The starting design was an antibody Fv, a paired heavy-chain and light-chain variable domain, modelled against a cold-shock protein from Streptomycetaceae.

Target sequence: MSYDNKAEGQVKWFNSEKGFGFIAQDSEPDKPLPDVFVHYSAIIVEPGKYRELVDGQRVRFLITRGQKGLQAEEVEPLSKPVQGAHHRH

Starting design: VH: QVQLQESGPGLVKPSETLSLTCTVSGGSSILRDDLFGWIRQPPGKGLEWIGSILGSGVTYYNPSLKSRVTISVDTSKNQFSLKMNSMTAADTAVYYCAREDFDDIKGGKFDFVFFIAYWGQGTLVTVSS VL: QSALTQPPSVSGAPGQRVAISCTGSSANIGGGLFVHWYQQLPRTAPKLLIYGSDKRPSGVPDRFSGSQSGTSASLVITGLQPEDEADYFCQSDDTSTDSEVFGTGTKVTVL

Backbone model:
């Protein structure tokens, strides 16, 4: 059974070389939600495309219990990356 | 080579707050994805993870200590810090700062792992009146 | 709180093989989370010995090896040498508490 209760948020940062980052969940200003860890293996991409995200990218995802707290799964990019050049650290 | 150095007082009175700082040197500046930790070891006993922090500020805490622990990072100074409130004699220990590394590894529950790659020398903190 | 269980001590003569067990639960080792090993020489900080259950970082002699099966992991030292006399700790993540957990520690004595 798939969950209809997917969260939405914005990529806070993503390191393309290490393949992980964090998503800031959408929340009310006075009710913050925890940031959610994302590994590249959880990113939904078309075959042949890189599994990566960029800072500021809008995403939809499931929240599960991961190695060190909340972890995103089935991460679906909702927007084109907000960037002028490819971003690396 | 990455080096880690703890600094802070070696003696703390009961009920007071411990404040330790770890200075990171010998490598690049602290990045958002760099993971650091605090571990302690009571004399003659085993290791206890206190908590961890990413350069981005995301924190993880041992649930048994969470109510009295705060870990913070100052990337401009290449430092991260530990505050622990309400110290008692049971908190007497050597306190280590550490850096965790990340690797993509298959064959486990997750396709990645964090592990403690570098340890500081440790600093003894005694809680005594 | 969860801890990984290790024997308190093991011993061997120089040149012999010793093995150190590390036993956890389904929330850590048994759930497929990797195991790391640290060596602590007397009055020094721990040092990474094995990560990812069986991977040896640069500079660690190949007489140290690790493995994982079921709810347990093992560190094996072959060709035991006097400088191997130390405390050894295993460590894993624990998903039930969202924490890093260490083993109880094993003192290796070289006879």
């Amino acid at each position: 059974m798939s969950y209809d209760n997917k969260a939405e948020g914005q990529v806070k940062w993503f390191n393309s070389e290490k393949g992980f980052g964090f998503i800031a969940q959408d929340s009310e200003p006075d009710k913050p939600l925890p940031d959610v860890f994302v590994h590249y293996s959880a990113i939904i991409v078309e075959p042949g495309k890189y599994r990566e995200l960029v800072d500021g990218q809008r995403v939809r995802f499931l929240i599960t219990r991961g190695q060190k707290g909340l972890q995103a799964e089935e991460v679906e990019p909702l927007s084109k990356p907000v960037q002028g050049a490819h971003h690396r650290h | 080579q990455v080096q880690l150095q703890e600094s802070g007082p070696g003696l703390v009175k009961p009920s007071e707050t411990l404040s330790l700082t770890c200075t990171v040197s010998g490598g690049s500046s602290i990045l958002r994805d760099d993971l650091f930790g605090w571990i302690r070891q009571p004399p003659g006993k085993g290791l206890e993870w206190i908590g961890s922090i990413l350069g981005s500020g995301v924190t993880y805490y041992n649930p048994s200590l969470k109510s009295r622990v705060t870990i913070s990072v100052d990337t401009s100074k290449n430092q991260f810090s530990l505050k622990m409130n309400s110290m008692t004699a049971a908190d007497t220990a050597v306190y280590y700062c550490a850096r965790e590394d990340f690797d993509d590894i298959k064959g486990g529950k997750f396709d990645f792992v964090f592990f403690i790659a570098y340890w500081g020398q440790g600093t003894l903190v005694t809680v005594s009146s | 709180q969860s801890a990984l269980t290790q024997p308190p001590s093991v011993s061997g003569a120089p040149g012999q093989r010793v093995a150190i067990s590390c036993t956890g639960s389904s929330a850590n080792i048994g759930g497929g989370l990797f195991v790391h090993w640290y060596q602590q020489l007397p009055r020094t900080a721990p040092k990474l010995l094995i990560y990812g259950s069986d991977k040896r970082p640069s500079g660690v002699p190949d007489r140290f090896s690790g493995s994982q099966s079921g709810t347990s992991a093992s560190l094996v030292i072959t060709g035991l040498q006097p400088e191997d006399e130390a405390d050894y700790f295993c460590q894993s993540d624990d998903t039930s508490t969202d924490s890093e957990v260490f083993g109880t520690g094993t003192k290796v004595t070289v006879l």

Residues are numbered sequentially along each chain, without a standard antibody scheme. The heavy-chain loops lay across the target's strands, covering an aromatic surface made of Trp13, Phe20, Phe22, Phe37 and His39. Heavy-chain CDR-H3 and light-chain CDR-L3 met around the target segment from Arg65 to Gln71, where acidic light-chain residues paired with Arg65 and Lys68. Every structure and outcome here was computed, and none was measured.

## Trial 1: heavy-chain F112L

The heavy-chain swap F112L was predicted to diminish binding sharply. In CDR-H3, Phe112 had rested against target Phe37, His39, Gln67 and Gln71, with a backbone hydrogen bond to Gln67. The leucine variant gave no reliable model of the complex, so its contacts were unknown. Leucine is hydrophobic but smaller, and it may have been a poor substitute for a flat ring among these residues. Phe112 stayed.

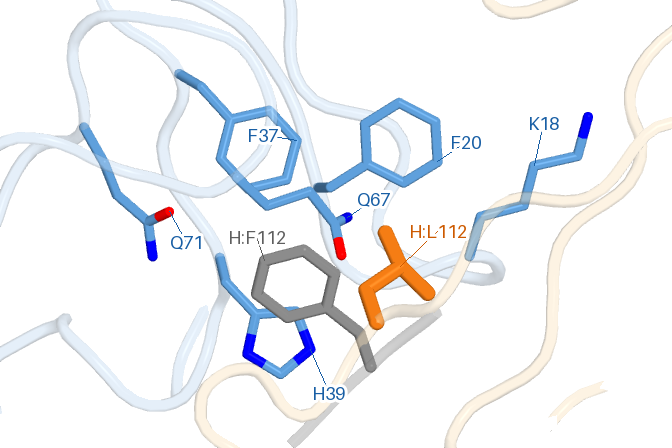
Heavy-chain F112L near target Phe37, His39, Gln67 and Gln71, with the old side chain in gray, the new one in orange and target residues in blue. Dashes in these pictures mark polar contacts in a single prediction; the text follows the consensus of the predictions, so the two can differ.

## Trial 2: heavy-chain F110Q

Heavy-chain F110Q was predicted to be harmless, leaving binding about the same. The CDR-H3 ring had lain along target Gly66, Gln67 and Gln71, whereas glutamine made a hydrogen bond to Gln67. Light-chain Ser96 and Asp98 lost contacts with target Arg65 and Gly69, respectively. This polar stretch apparently tolerated an amide in place of a ring, but the swap offered no gain and was not kept.

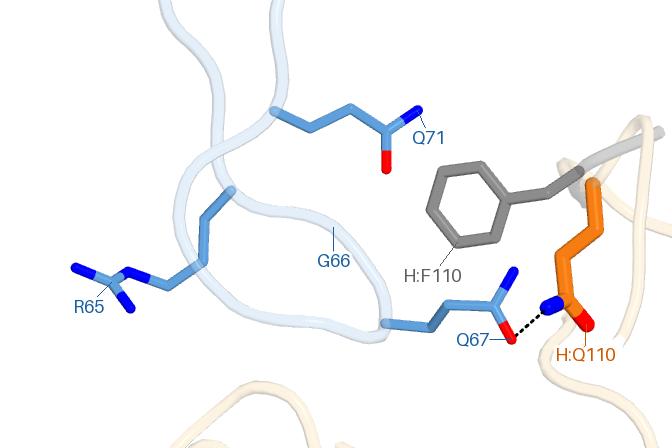
Heavy-chain F110Q beside target Gly66, Gln67 and Gln71.

## Trial 3: heavy-chain F114M

For heavy-chain F114M, the predicted effect was negative. Phe114 of CDR-H3 had touched target Phe20, Phe37 and Lys68, and with methionine the complex could not be placed with confidence. A flexible chain plausibly fitted those aromatic neighbours less well than a rigid ring did. The starting design remained the best design so far.

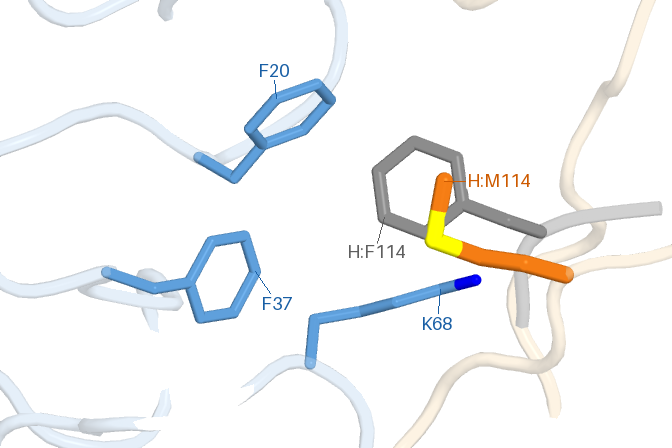
Heavy-chain F114M with target Phe20, Phe37 and Lys68.

## Trial 4: heavy-chain S56N

Heavy-chain S56N was expected to hurt binding badly and was dropped. Ser56 in CDR-H2 had sat against target Trp13, and no dependable binding arrangement emerged with asparagine. The larger amide may have crowded the tryptophan, although there were no new contacts to confirm this.

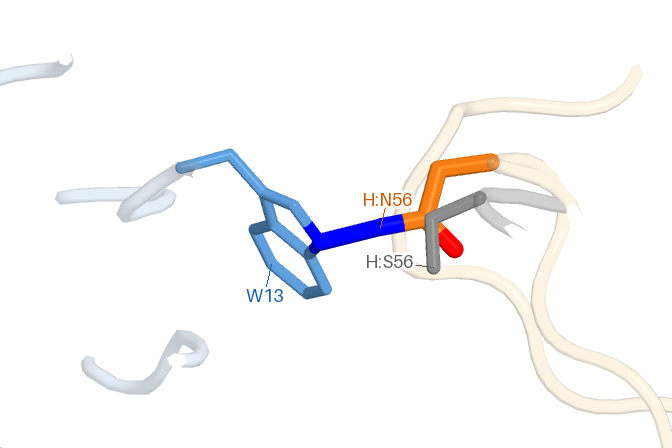
Heavy-chain S56N next to target Trp13.

## Trial 5: heavy-chain D33E

Heavy-chain D33E was predicted to boost binding. Like the aspartate before it, this CDR-H1 glutamate nestled against target Trp13, Asn15, Lys18 and Phe20 and hydrogen-bonded to Asn15. It actually lost the salt bridge to Lys18, so the contacts did not explain the gain. The extra methylene may simply have allowed a more comfortable fit. The Glu33 variant became the best design so far.

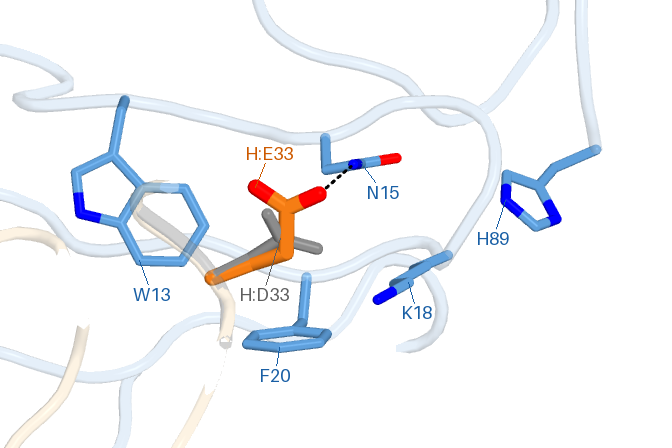
Heavy-chain D33E among target Trp13, Asn15, Lys18 and Phe20.

## Trial 6: heavy-chain Y60D

The heavy-chain swap Y60D was predicted to weaken binding. Tyr60 of CDR-H2 had leaned on target Lys68, which the short aspartate only grazed. Light-chain Leu33 and Asp98 also came away from target Gln67 and Gly69. An opposite charge near a lysine evidently could not replace the reach of tyrosine, which was retained.

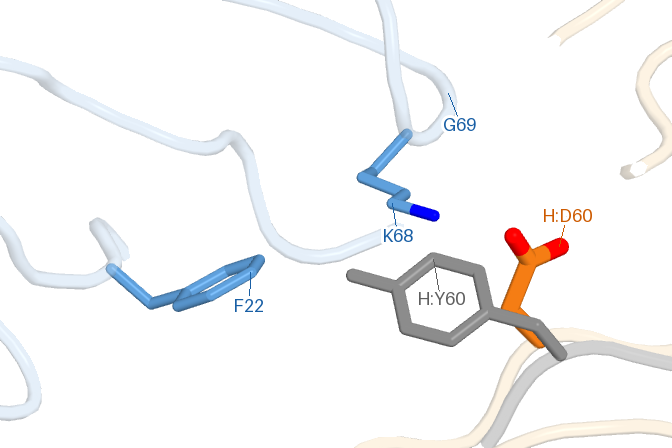
Heavy-chain Y60D near target Phe22, Lys68 and Gly69.

## Trial 7: heavy-chain L35D

Heavy-chain L35D had a strongly negative predicted effect. Leu35 in CDR-H1 had hardly reached target Lys68, and aspartate formed a salt bridge with it, while heavy-chain Leu54 also met that lysine. However, heavy-chain Glu33 lost its packing against target Lys18 and Phe20, and heavy-chain Ser56 left Trp13. The new charge seemed to disturb the loops over the aromatic surface, costing more than the ion pair returned. Leu35 stayed.

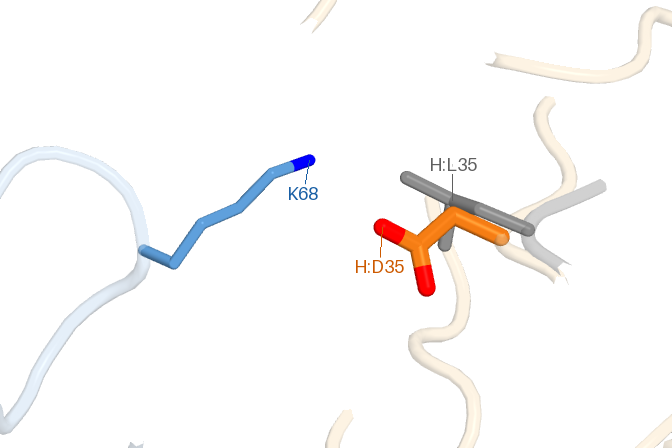
Heavy-chain L35D with target Lys68.

## Trial 8: heavy-chain E33W

Heavy-chain E33W was predicted to be harmful. Tryptophan touched the same target residues as glutamate, Trp13, Asn15, Lys18 and Phe20, but lacked the hydrogen bond to Asn15. Neighbouring heavy-chain Asp34 lost its salt bridge to Lys18, though a like-charge approach between heavy-chain Arg99 and Lys18 also disappeared. Both acids tried here had bonded to Asn15, suggesting that a polar acceptor mattered more than bulk. Glu33 was kept.

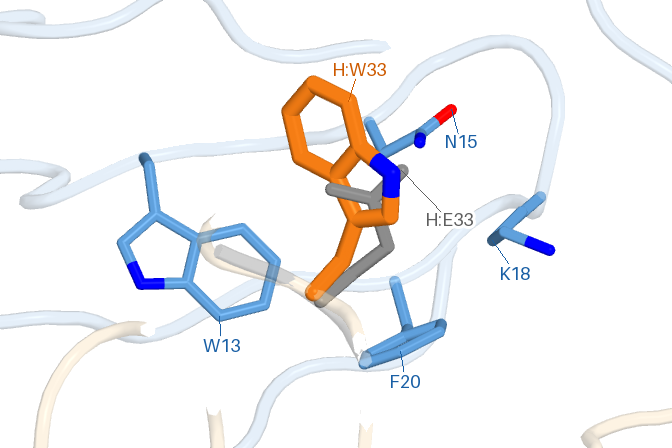
Heavy-chain E33W against target Trp13, Asn15, Lys18 and Phe20.

## Trial 9: heavy-chain F112H/F114M

Together, heavy-chain F112H/F114M were expected to hurt binding. His112 preserved the contacts with target Phe37 and His39 and the backbone bond to Gln67. It added a hydrogen bond to Gln67 but no longer packed against that residue or Gln71. Met114 held only Phe37, giving up Phe20 and Lys68, and heavy-chain Asp34 lost its pairing with target Lys18. Since F114M alone had been unfavourable in trial 3, histidine's own effect was unclear. Neither swap was kept.

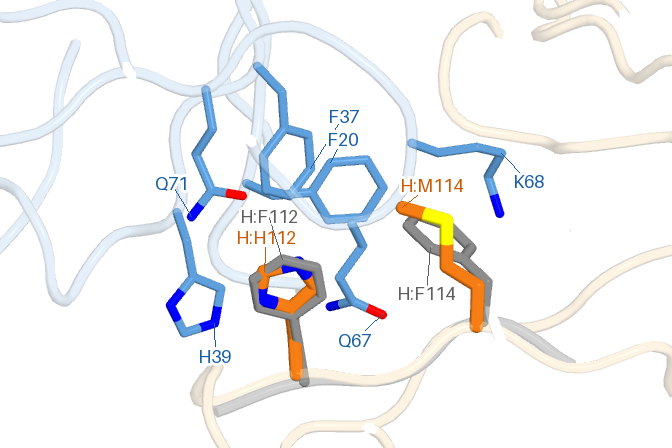
Heavy-chain F112H/F114M with target Phe20, Phe37, His39, Gln67, Lys68 and Gln71.

## Trial 10: heavy-chain F114R

A large predicted loss of binding followed heavy-chain F114R. Where phenylalanine had spanned target Phe20, Phe37 and Lys68, arginine yielded no trustworthy model. As with methionine, removing the ring probably spoiled the fit, and a positive charge beside Lys68 may have added repulsion. Phe114 remained.

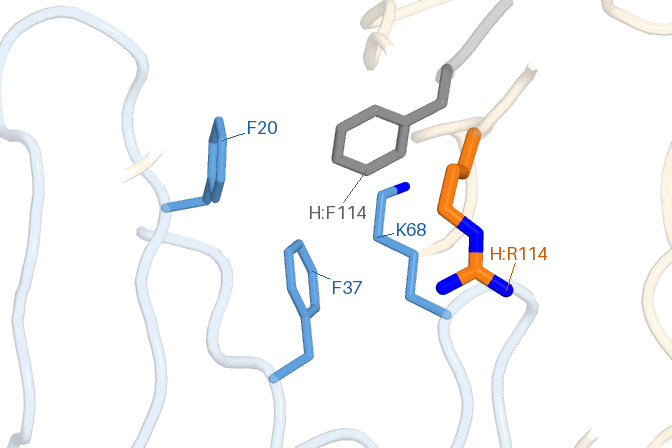
Heavy-chain F114R near target Phe20, Phe37 and Lys68.

## Trial 11: heavy-chain R32W/F102M

The predicted effect of heavy-chain R32W/F102M was neutral. In CDR-H1, Trp32 kept arginine's contact with target Trp13 and reached His89, but gave up the salt bridge to Asp55. In CDR-H3, Met102 stayed on target Phe20 and added His39.

Elsewhere, heavy-chain Asp104 gained packing and a hydrogen bond with target Tyr40. Heavy-chain Asp34 and Phe114 lost contacts with target Lys18 and Phe20, as did light-chain Asp93 with Gln67. Gains and losses may have cancelled, and neither swap could be judged alone. The pair was set aside.

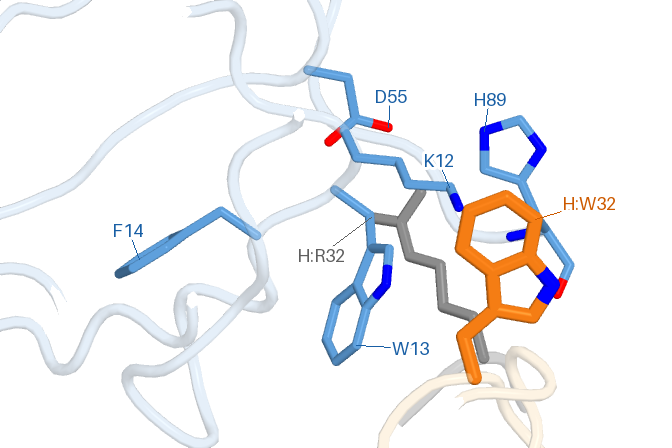
Heavy-chain R32W near target Trp13, Asp55 and His89.

## Trial 12: light-chain D98F

Light-chain D98F was predicted to strengthen binding. Asp98 in CDR-L3 had made a salt bridge with target Arg65 and touched Gly69. Phenylalanine lay against both, and light-chain Thr95 gained contact with target Gly66. A ring can cover an arginine's long side chain and approach a glycine closely, which may have been worth more than the ion pair. Phe98 joined heavy-chain Glu33 in the best design so far.

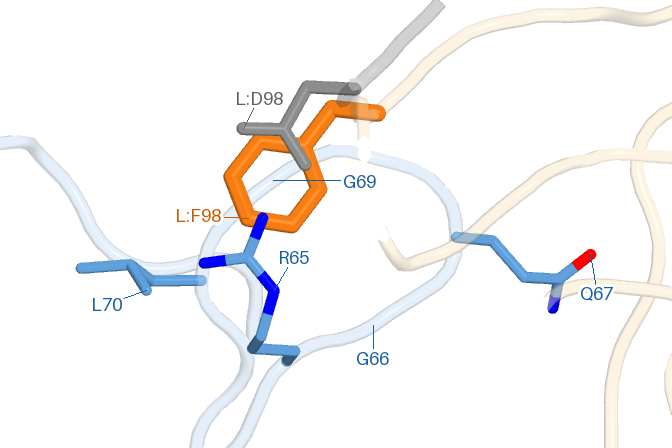
Light-chain D98F along target Arg65, Gly66, Gln67, Gly69 and Leu70.

## Trial 13: heavy-chain F110Y/F114E

Heavy-chain F110Y/F114E was predicted to be very harmful. Tyr110 retained the old ring's contacts and added a hydrogen bond to the backbone of target Arg65. Glu114 formed a salt bridge with target Lys68 but abandoned Phe20 and Phe37. Among other shifts, heavy-chain Asp111 bonded to target Ser41, while heavy-chain Tyr60 and light-chain Thr95 lost hydrogen bonds to Lys68 and Arg65. Earlier results at position 114 made glutamate the likelier cause, though this trial did not isolate it. Both swaps were discarded.

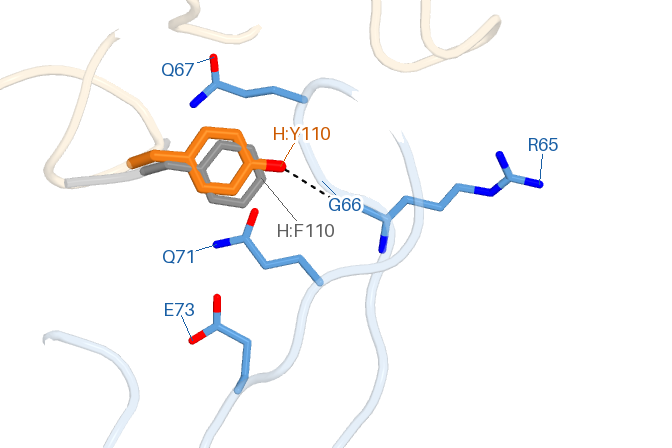
Heavy-chain F110Y beside target Arg65, Gly66, Gln67 and Gln71.

## Trial 14: heavy-chain Y60F

Heavy-chain Y60F was predicted to diminish binding. In the best design so far, Tyr60 both touched target Lys68 and hydrogen-bonded to its backbone. Phenylalanine kept the touch but lost the bond, and a new hydrogen bond from heavy-chain Ser56 to target Trp13 did not make up for it. Taken with Y60D, this suggested that the site needed a ring tipped with a hydroxyl. Tyr60 stayed.

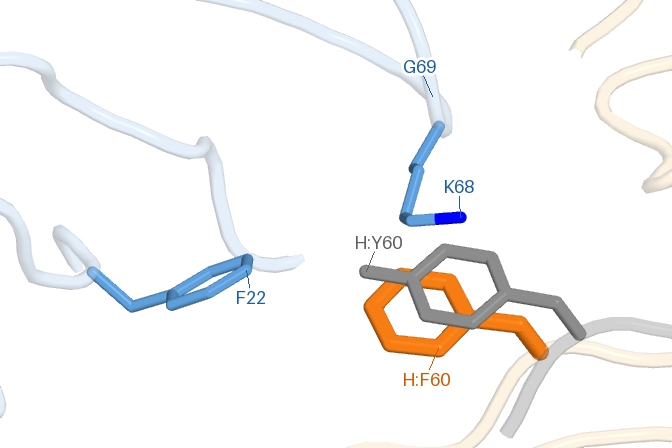
Heavy-chain Y60F with target Phe22, Lys68 and Gly69.

## Trial 15: heavy-chain L54F / light-chain S96V

Combining heavy-chain L54F with light-chain S96V was expected to help binding. Leu54 in CDR-H2 had touched target Phe22, and phenylalanine extended to Phe20 as well. Val96 preserved serine's backbone hydrogen bond to target Arg65. Heavy-chain Ser56 gained a hydrogen bond to Trp13, and heavy-chain Val58 met Phe22. Fuller coverage of the aromatic surface was a plausible explanation, but neither swap was tested alone. Both were carried forward.

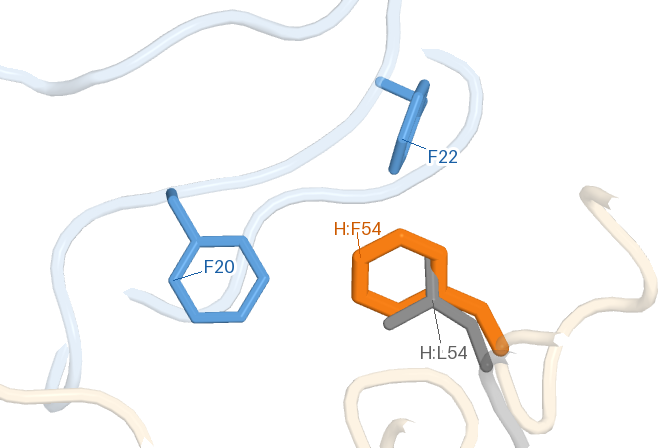
Heavy-chain L54F against target Phe20 and Phe22.

## What the predictions favoured

The best design overall carried heavy-chain D33E/L54F and light-chain S96V/D98F. It was predicted to bind far better than the start, with a confidently modelled interface.

Final design: VH: QVQLQESGPGLVKPSETLSLTCTVSGGSSILREDLFGWIRQPPGKGLEWIGSIFGSGVTYYNPSLKSRVTISVDTSKNQFSLKMNSMTAADTAVYYCAREDFDDIKGGKFDFVFFIAYWGQGTLVTVSS VL: QSALTQPPSVSGAPGQRVAISCTGSSANIGGGLFVHWYQQLPRTAPKLLIYGSDKRPSGVPDRFSGSQSGTSASLVITGLQPEDEADYFCQSDDTVTFSEVFGTGTKVTVL

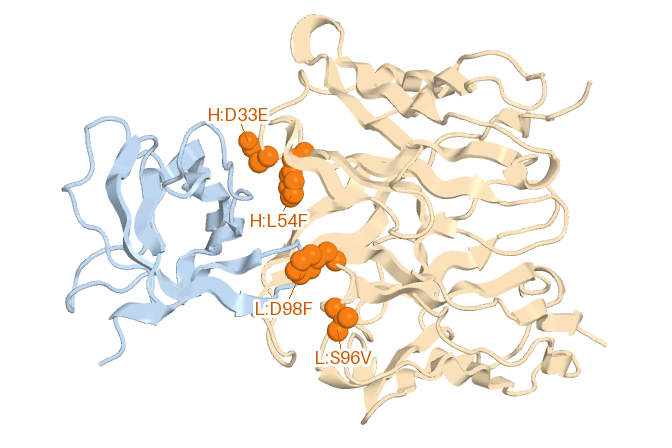
The whole final complex, with the target in pale blue, the binder in pale orange and side chains that differ from the start as orange spheres.

Over the target's aromatic surface, the predictions favoured phenylalanine at heavy-chain 112 and 114, with another at 54 supported only as part of a pair. Around target Trp13 and Asn15, they favoured a small serine at heavy-chain 56 and glutamate at 33. Along target Arg65 to Gly69, they favoured tyrosine at heavy-chain 60 and phenylalanine at light-chain 98, while light-chain Asp93 and Glu100 remained paired with Lys68. Heavy-chain 110 tolerated glutamine.

The predictions argued against removing the rings at heavy-chain 112 and 114, enlarging 56, placing tryptophan at 33 or deleting the hydroxyl at 60. They also discouraged adding acids near Lys68 at the expense of packing, since every design that did so was predicted to bind more weakly, even when a salt bridge formed.